Designing an antibody Fv against a PilZ protein

A phenylalanine on a strand, with both acidic and basic side chains nearby, marks the site on this target, the type IV pilus assembly protein PilZ from Desulfovibrionaceae. All structures and binding effects here are computed, not measured, and may be mistaken.

Target sequence: MTCPSESRFDGGERRAHPRLFLKAYGFEHFCVLRLEPEGERHKARLVDISRGGARCRMVEHAKQRIVPPRRVLFESDMVCDNVPLTGISCDVRWTRDGEIGIEFHEPLSVGIAELQRMLSA

Starting Fv: VH: QVQLVESGGGVVQPGRSLRLSCAASGFTFSRYYMHWVRQAPGKGLEWVAVMRRSESMKDYVDSVKGRFTISRDNSKNTLYLQMNRLRAEDTAVYYCARNGDKALIDGRRRRTNELAVWGQGTTVTVSS VL: DIQMTQSPSSLSASVGDRVTITCRASQGIDNELGWYQQKPGKAPKRLIYAASNLDSGVPSRFSGSGSGTEFTLTISSVQPEDFVTYYCLQTYSTTNTFGGGTKVEIK

Numbering runs sequentially along each chain. Binder residues carry VH or VL, and unprefixed residues belong to the target. Initially, CDR-H2 lies against Phe30 and Asp77, CDR-H3 reaches from Ala24 to Glu28, and VL meets Phe30, Lys43 and Arg45. Each variant is built on, and compared with, the best design so far, called the baseline.

Variant 1. If VH R108M is introduced, predicted binding is about the same. The CDR-H3 arginine hydrogen-bonds to the Ala24 backbone and rests against Ala24, Tyr25 and Gly26. Methionine gives up the bond but still covers the last two, so a long, flexible side chain may be enough here. The baseline stays.

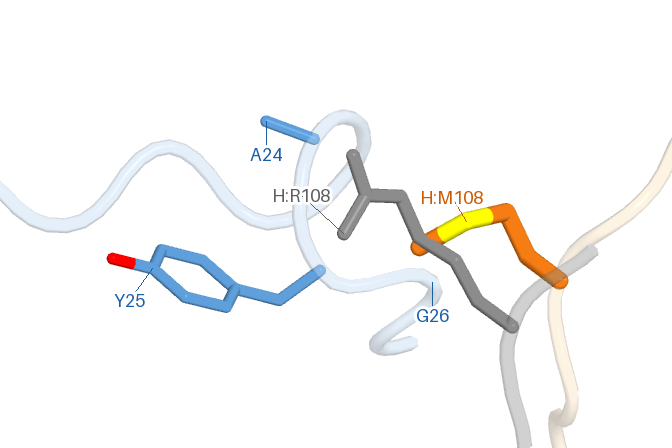
VH R108M beside Ala24, Tyr25 and Gly26, with the old side chain gray, the new one orange and target residues blue. Only one of the repeated predictions is pictured each time, with dashes for its possible hydrogen bonds; the discussion ignores those that don't recur across predictions.

Variant 2. Relative to the baseline, VH N113T + VL Q27H lowers predicted affinity. VH Asn113 in CDR-H3 grazes Glu28 and Phe30, and threonine grazes only Glu28. In CDR-L1, histidine loses the glutamine's hydrogen bond to the Val59 backbone and merely brushes His61. That bond is a plausible cost, though either change could be responsible.

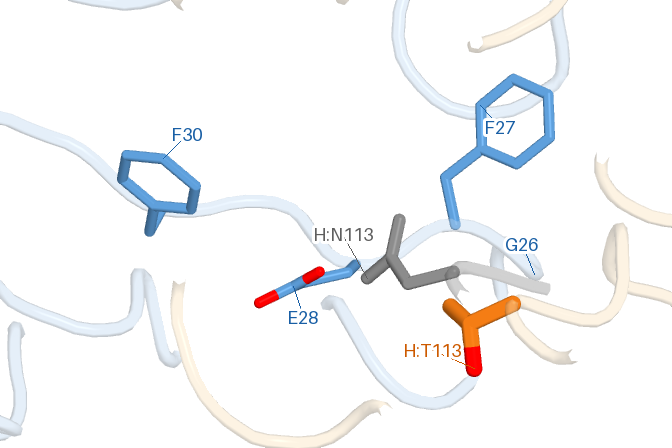
VH N113T near Glu28 and Phe30.

Variant 3. Given VH M57Q, expected binding is greatly diminished. This CDR-H2 methionine nestles among Phe30, Cys31, Val32, Ser76 and Asp77, and with glutamine no reliable complex emerges. The side chains are similar in length, so the likely trouble is a polar amide against a partly hydrophobic surface.

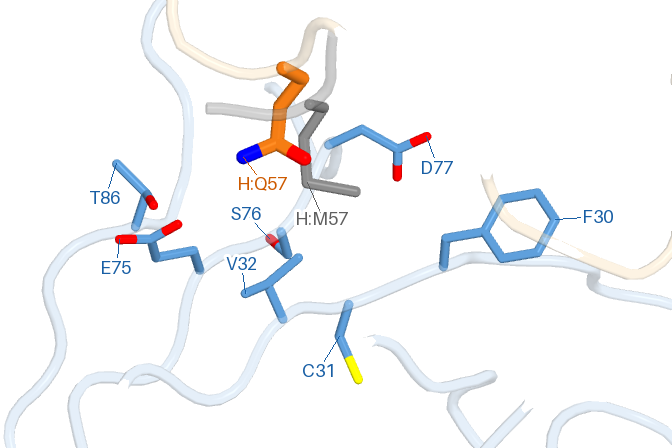
VH M57Q among Phe30, Cys31, Val32, Ser76 and Asp77.

Variant 4. Engineered into the baseline, VH S56R + VL Q27E loosens predicted binding. Position 56 in CDR-H2 bonds to Arg41 through its backbone, so arginine keeps that link. VL Glu27 loses the bond to Val59 and just reaches Glu60. Both changes bring like charges near each other, which may explain the decline.

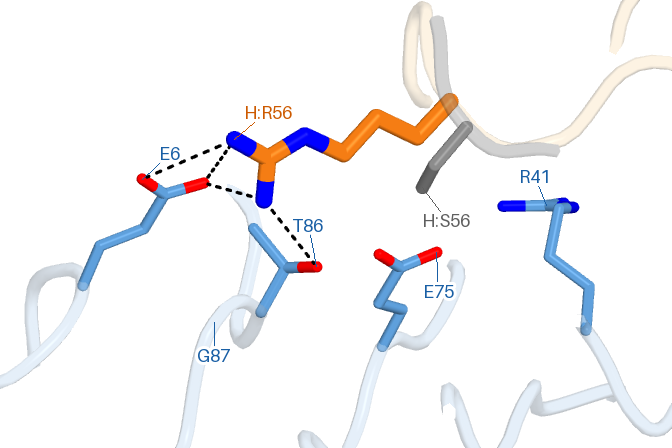
VH S56R near Arg41, Glu75 and Thr86.

Variant 5. The binder receives VH S54K + VL S93R, and the computed outcome is a steep decline. VH Ser54 in CDR-H2 hydrogen-bonds to the Ser76 backbone and lies against Pro84, while VL Ser93 in CDR-L3 skims Phe30 and Val59. The variant has no dependable placement on the target, perhaps because a long cation crowds one or both spots.

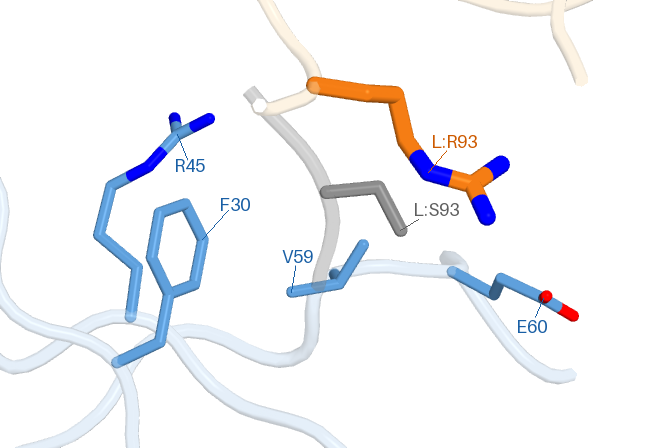
VL S93R near Phe30, Arg45, Val59 and Glu60.

Variant 6. If VH R53L + VH R108L is introduced, predicted binding is severely impaired, and the docking becomes uncertain. Leucine can supply neither VH Arg53's salt bridge and hydrogen bond to Asp77 nor VH Arg108's bond to Ala24. Since methionine is tolerated at 108, suspicion leans toward position 53 in CDR-H2, although branched leucine might fit poorly at either.

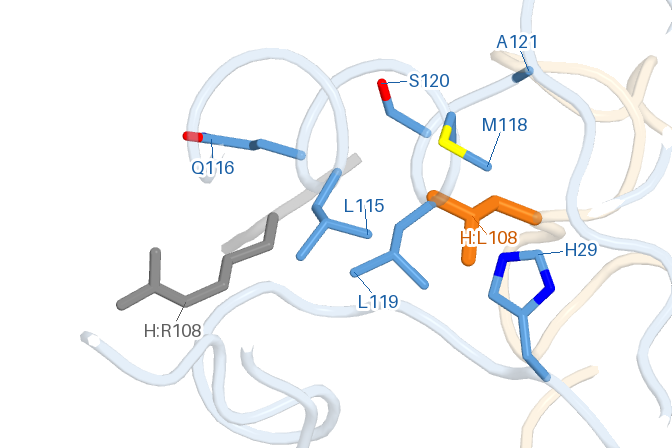
VH R108L, with the variant laid onto the earlier design's pose, near His29, Leu119 and Ser120.

Variant 7. Against the baseline, VH S54N + VH R108K raises predicted affinity. Asparagine keeps the bond to Ser76, adds one to Thr86 and also touches Asp77. Lysine retains the Ala24 bond and the contacts with Tyr25 and Gly26, while VH Arg110 loses its salt bridge to Glu28. The amide's extra reach may help, but neither change is tested alone. Both enter the baseline.

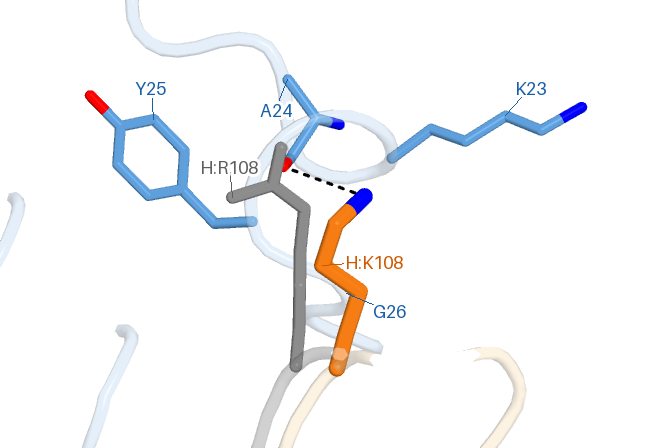
VH R108K beside Ala24, Tyr25 and Gly26.

Variant 8. Given VH D59N, expected binding is much weaker. The CDR-H2 aspartate forms a salt bridge with Lys43, whereas asparagine holds no lasting contact. Hydrogen bonds to Asp77, Thr86 and Ala24 also disappear elsewhere. Because the two residues are nearly the same shape, the negative charge is probably what matters.

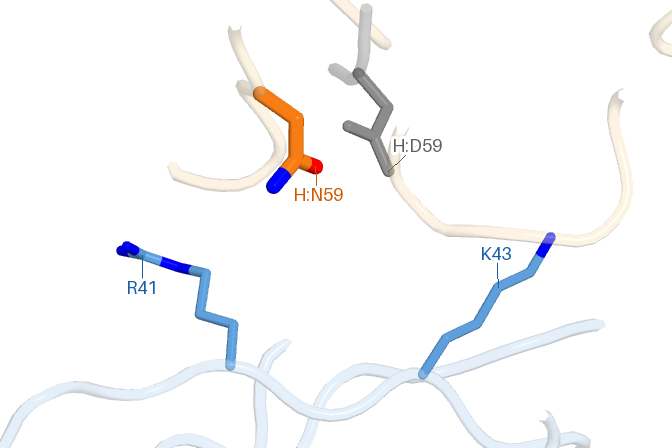
VH D59N near Arg41 and Lys43.

Variant 9. Built into the baseline, VL T94M tightens predicted binding. The CDR-L3 threonine touches Phe30 and Lys43, and methionine concentrates on Phe30, where a flexible hydrophobic chain should suit the ring. VH Arg52 also gains a salt bridge to Asp77 and the VH Lys58 backbone a bond to Arg41, although VH Tyr33 loses its bond to Asp77. The change is carried forward.

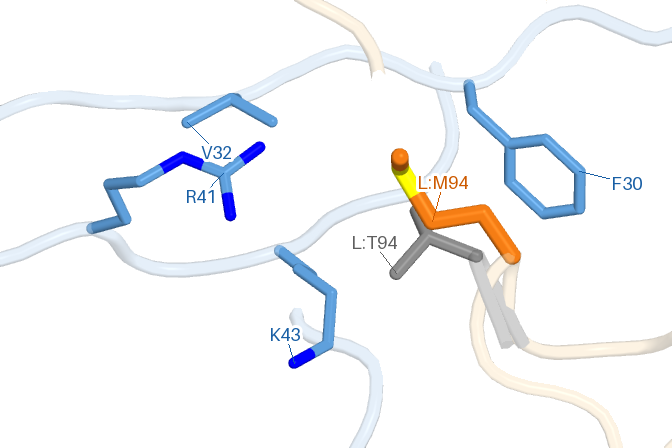
VL T94M near Phe30, Val32 and Lys43.

Variant 10. The changes VH N54S + VH N113E are made, and the computed outcome is an improvement. The restored serine gives up asparagine's bond to Thr86 but keeps the one to Ser76 and lies against Pro84. Glutamate settles onto Phe30, which VH Asn113 only grazes, perhaps thanks to its extra methylene. Elsewhere, VL Thr95 bonds to Lys43, and VH Arg53 trades its Asp77 bond for contact with Val79. The credit cannot be divided, and both changes join the baseline.

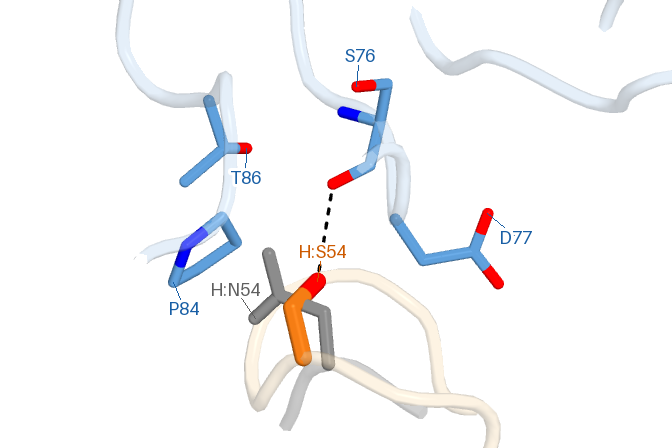
VH N54S near Ser76, Asp77, Pro84 and Thr86.

Variant 11. If VH Y33R + VH S54D is introduced, predicted binding suffers badly. The baseline has VH Tyr33 of CDR-H1 against Asp77 and VH Ser54 bonded to Ser76, while the variant finds no credible pose. Arginine might seem a natural partner for Asp77, but it removes an aromatic ring, and the new aspartate could repel that same acid.

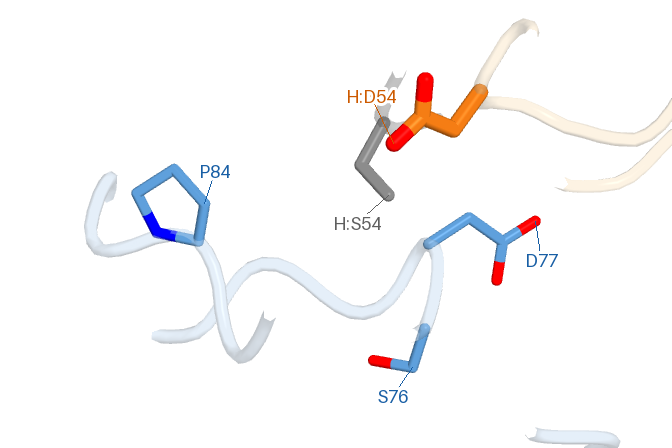
VH S54D near Ser76, Asp77 and Pro84.

Variant 12. Compared with the baseline, VH M57F lowers predicted affinity. Phenylalanine touches the same residues as methionine, from Phe30 to Val32 and Glu75 to Asp77. However, VH Ser54 loses its bond to Ser76, and VH Ser56 its bond to Arg41. The rigid ring seems to fit at its neighbors' expense.

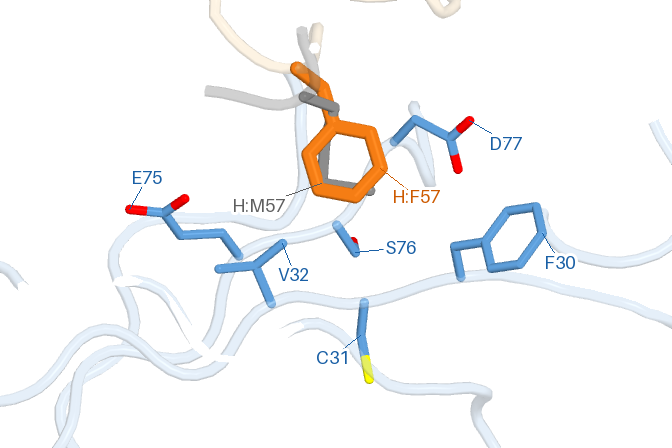
VH M57F among Phe30, Val32, Glu75 and Asp77.

Variant 13. Given VH D59N + VH R110Y, expected binding is sharply reduced. VH Asp59 by now forms salt bridges with both Arg41 and Lys43, and asparagine merely leans on Lys43. In CDR-H3, tyrosine touches Gly26 instead of arginine's partner Glu28. VH D59N alone is already very costly in variant 8, so this says little about tyrosine.

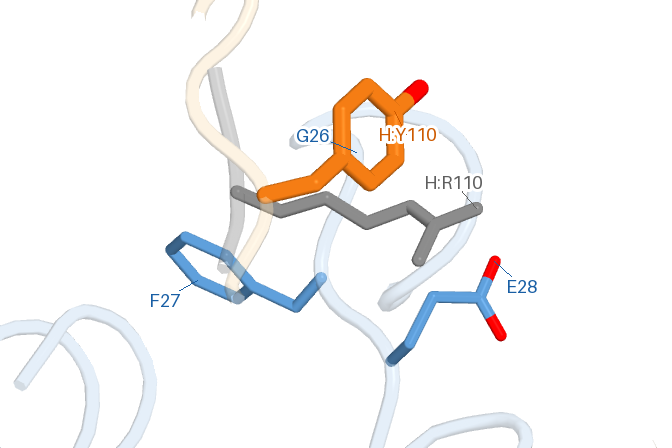
VH R110Y near Gly26, Phe27 and Glu28.

Variant 14. Placed in the baseline, VH Y33W + VL S93G loosens predicted binding. Tryptophan keeps tyrosine's contact with Asp77, adds a hydrogen bond to it and reaches Phe30. The glycine backbone bonds to Lys43, where serine only skims Phe30 and Val59. Yet VH Arg52 loses its salt bridge to Asp77 and ends up near the like-charged Arg41, which may outweigh those gains.

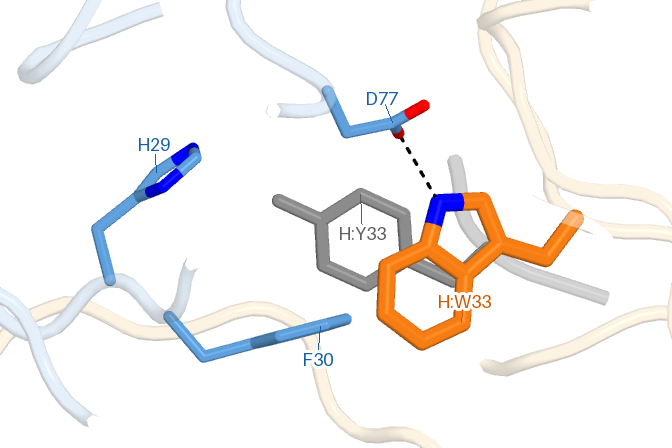
VH Y33W near His29, Phe30 and Asp77.

Variant 15. The binder receives VH R53P, and the computed outcome is a large decline. Arginine rests on Val79, and proline touches both Val79 and Asp77, but the Fv shifts and VH Arg52 loses Phe30 and Asp77. Proline restricts the backbone and lacks an amide hydrogen, so it probably distorts CDR-H2.

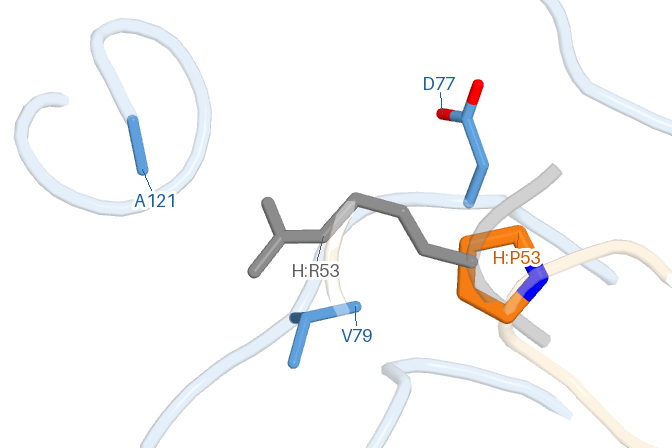
VH R53P near Asp77 and Val79.

Variant 16. If VH S54R + VH R109Y is introduced, predicted binding is heavily impaired. Arginine keeps serine's bond to Ser76, adds one to the Asp77 backbone and exchanges Pro84 for Thr86, while VH Arg53 leaves Val79. In CDR-H3, tyrosine loses VH Arg109's faint touch on Tyr25. These contacts do not explain so large a drop.

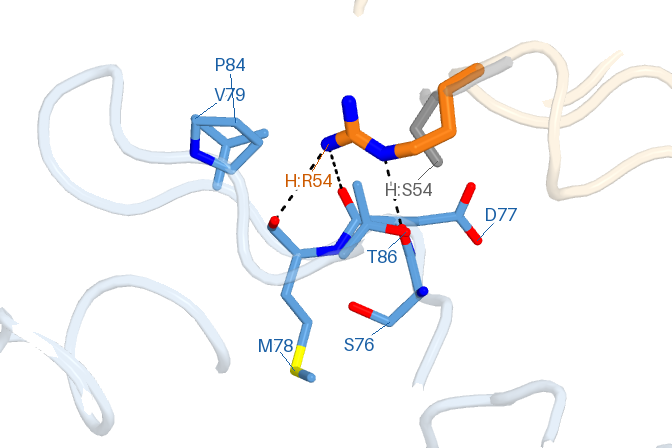
VH S54R near Ser76, Asp77, Pro84 and Thr86.

The best design is variant 10, which differs from the start by VH R108K + VH N113E + VL T94M. Its predicted binding is far better than the start's, and its interface is modelled with confidence.

Final Fv: VH: QVQLVESGGGVVQPGRSLRLSCAASGFTFSRYYMHWVRQAPGKGLEWVAVMRRSESMKDYVDSVKGRFTISRDNSKNTLYLQMNRLRAEDTAVYYCARNGDKALIDGKRRRTEELAVWGQGTTVTVSS VL: DIQMTQSPSSLSASVGDRVTITCRASQGIDNELGWYQQKPGKAPKRLIYAASNLDSGVPSRFSGSGSGTEFTLTISSVQPEDFVTYYCLQTYSMTNTFGGGTKVEIK

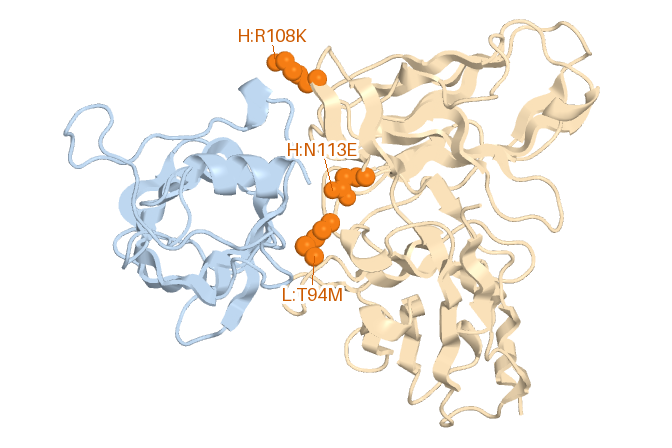
The final complex, with the target pale blue, the binder pale orange and side chains that differ from the start as orange spheres.

The predictions favor a binder anchored by CDR-H2. The clearest preferences are flexible, hydrophobic methionine at VH 57, between Phe30 and Asp77, and a negative charge at VH 59, facing Arg41 and Lys43. Around Phe30 they favor methionine at VL 94 and, less certainly, glutamate at VH 113. VH Arg52 bridging to Asp77 and a small, neutral hydrogen-bonding residue at VH 54 also appear useful. VH 108 accepts arginine, methionine or lysine along Tyr25 and Gly26.

The predictions argue against glutamine or phenylalanine at VH 57, asparagine at VH 59 and proline at VH 53. Charge at VH 54 and replacement of VH Tyr33 or VL Gln27 also fare poorly, though only ever alongside another change. Above all, they favor keeping the existing CDR-H2 contacts over adding new ones that displace them.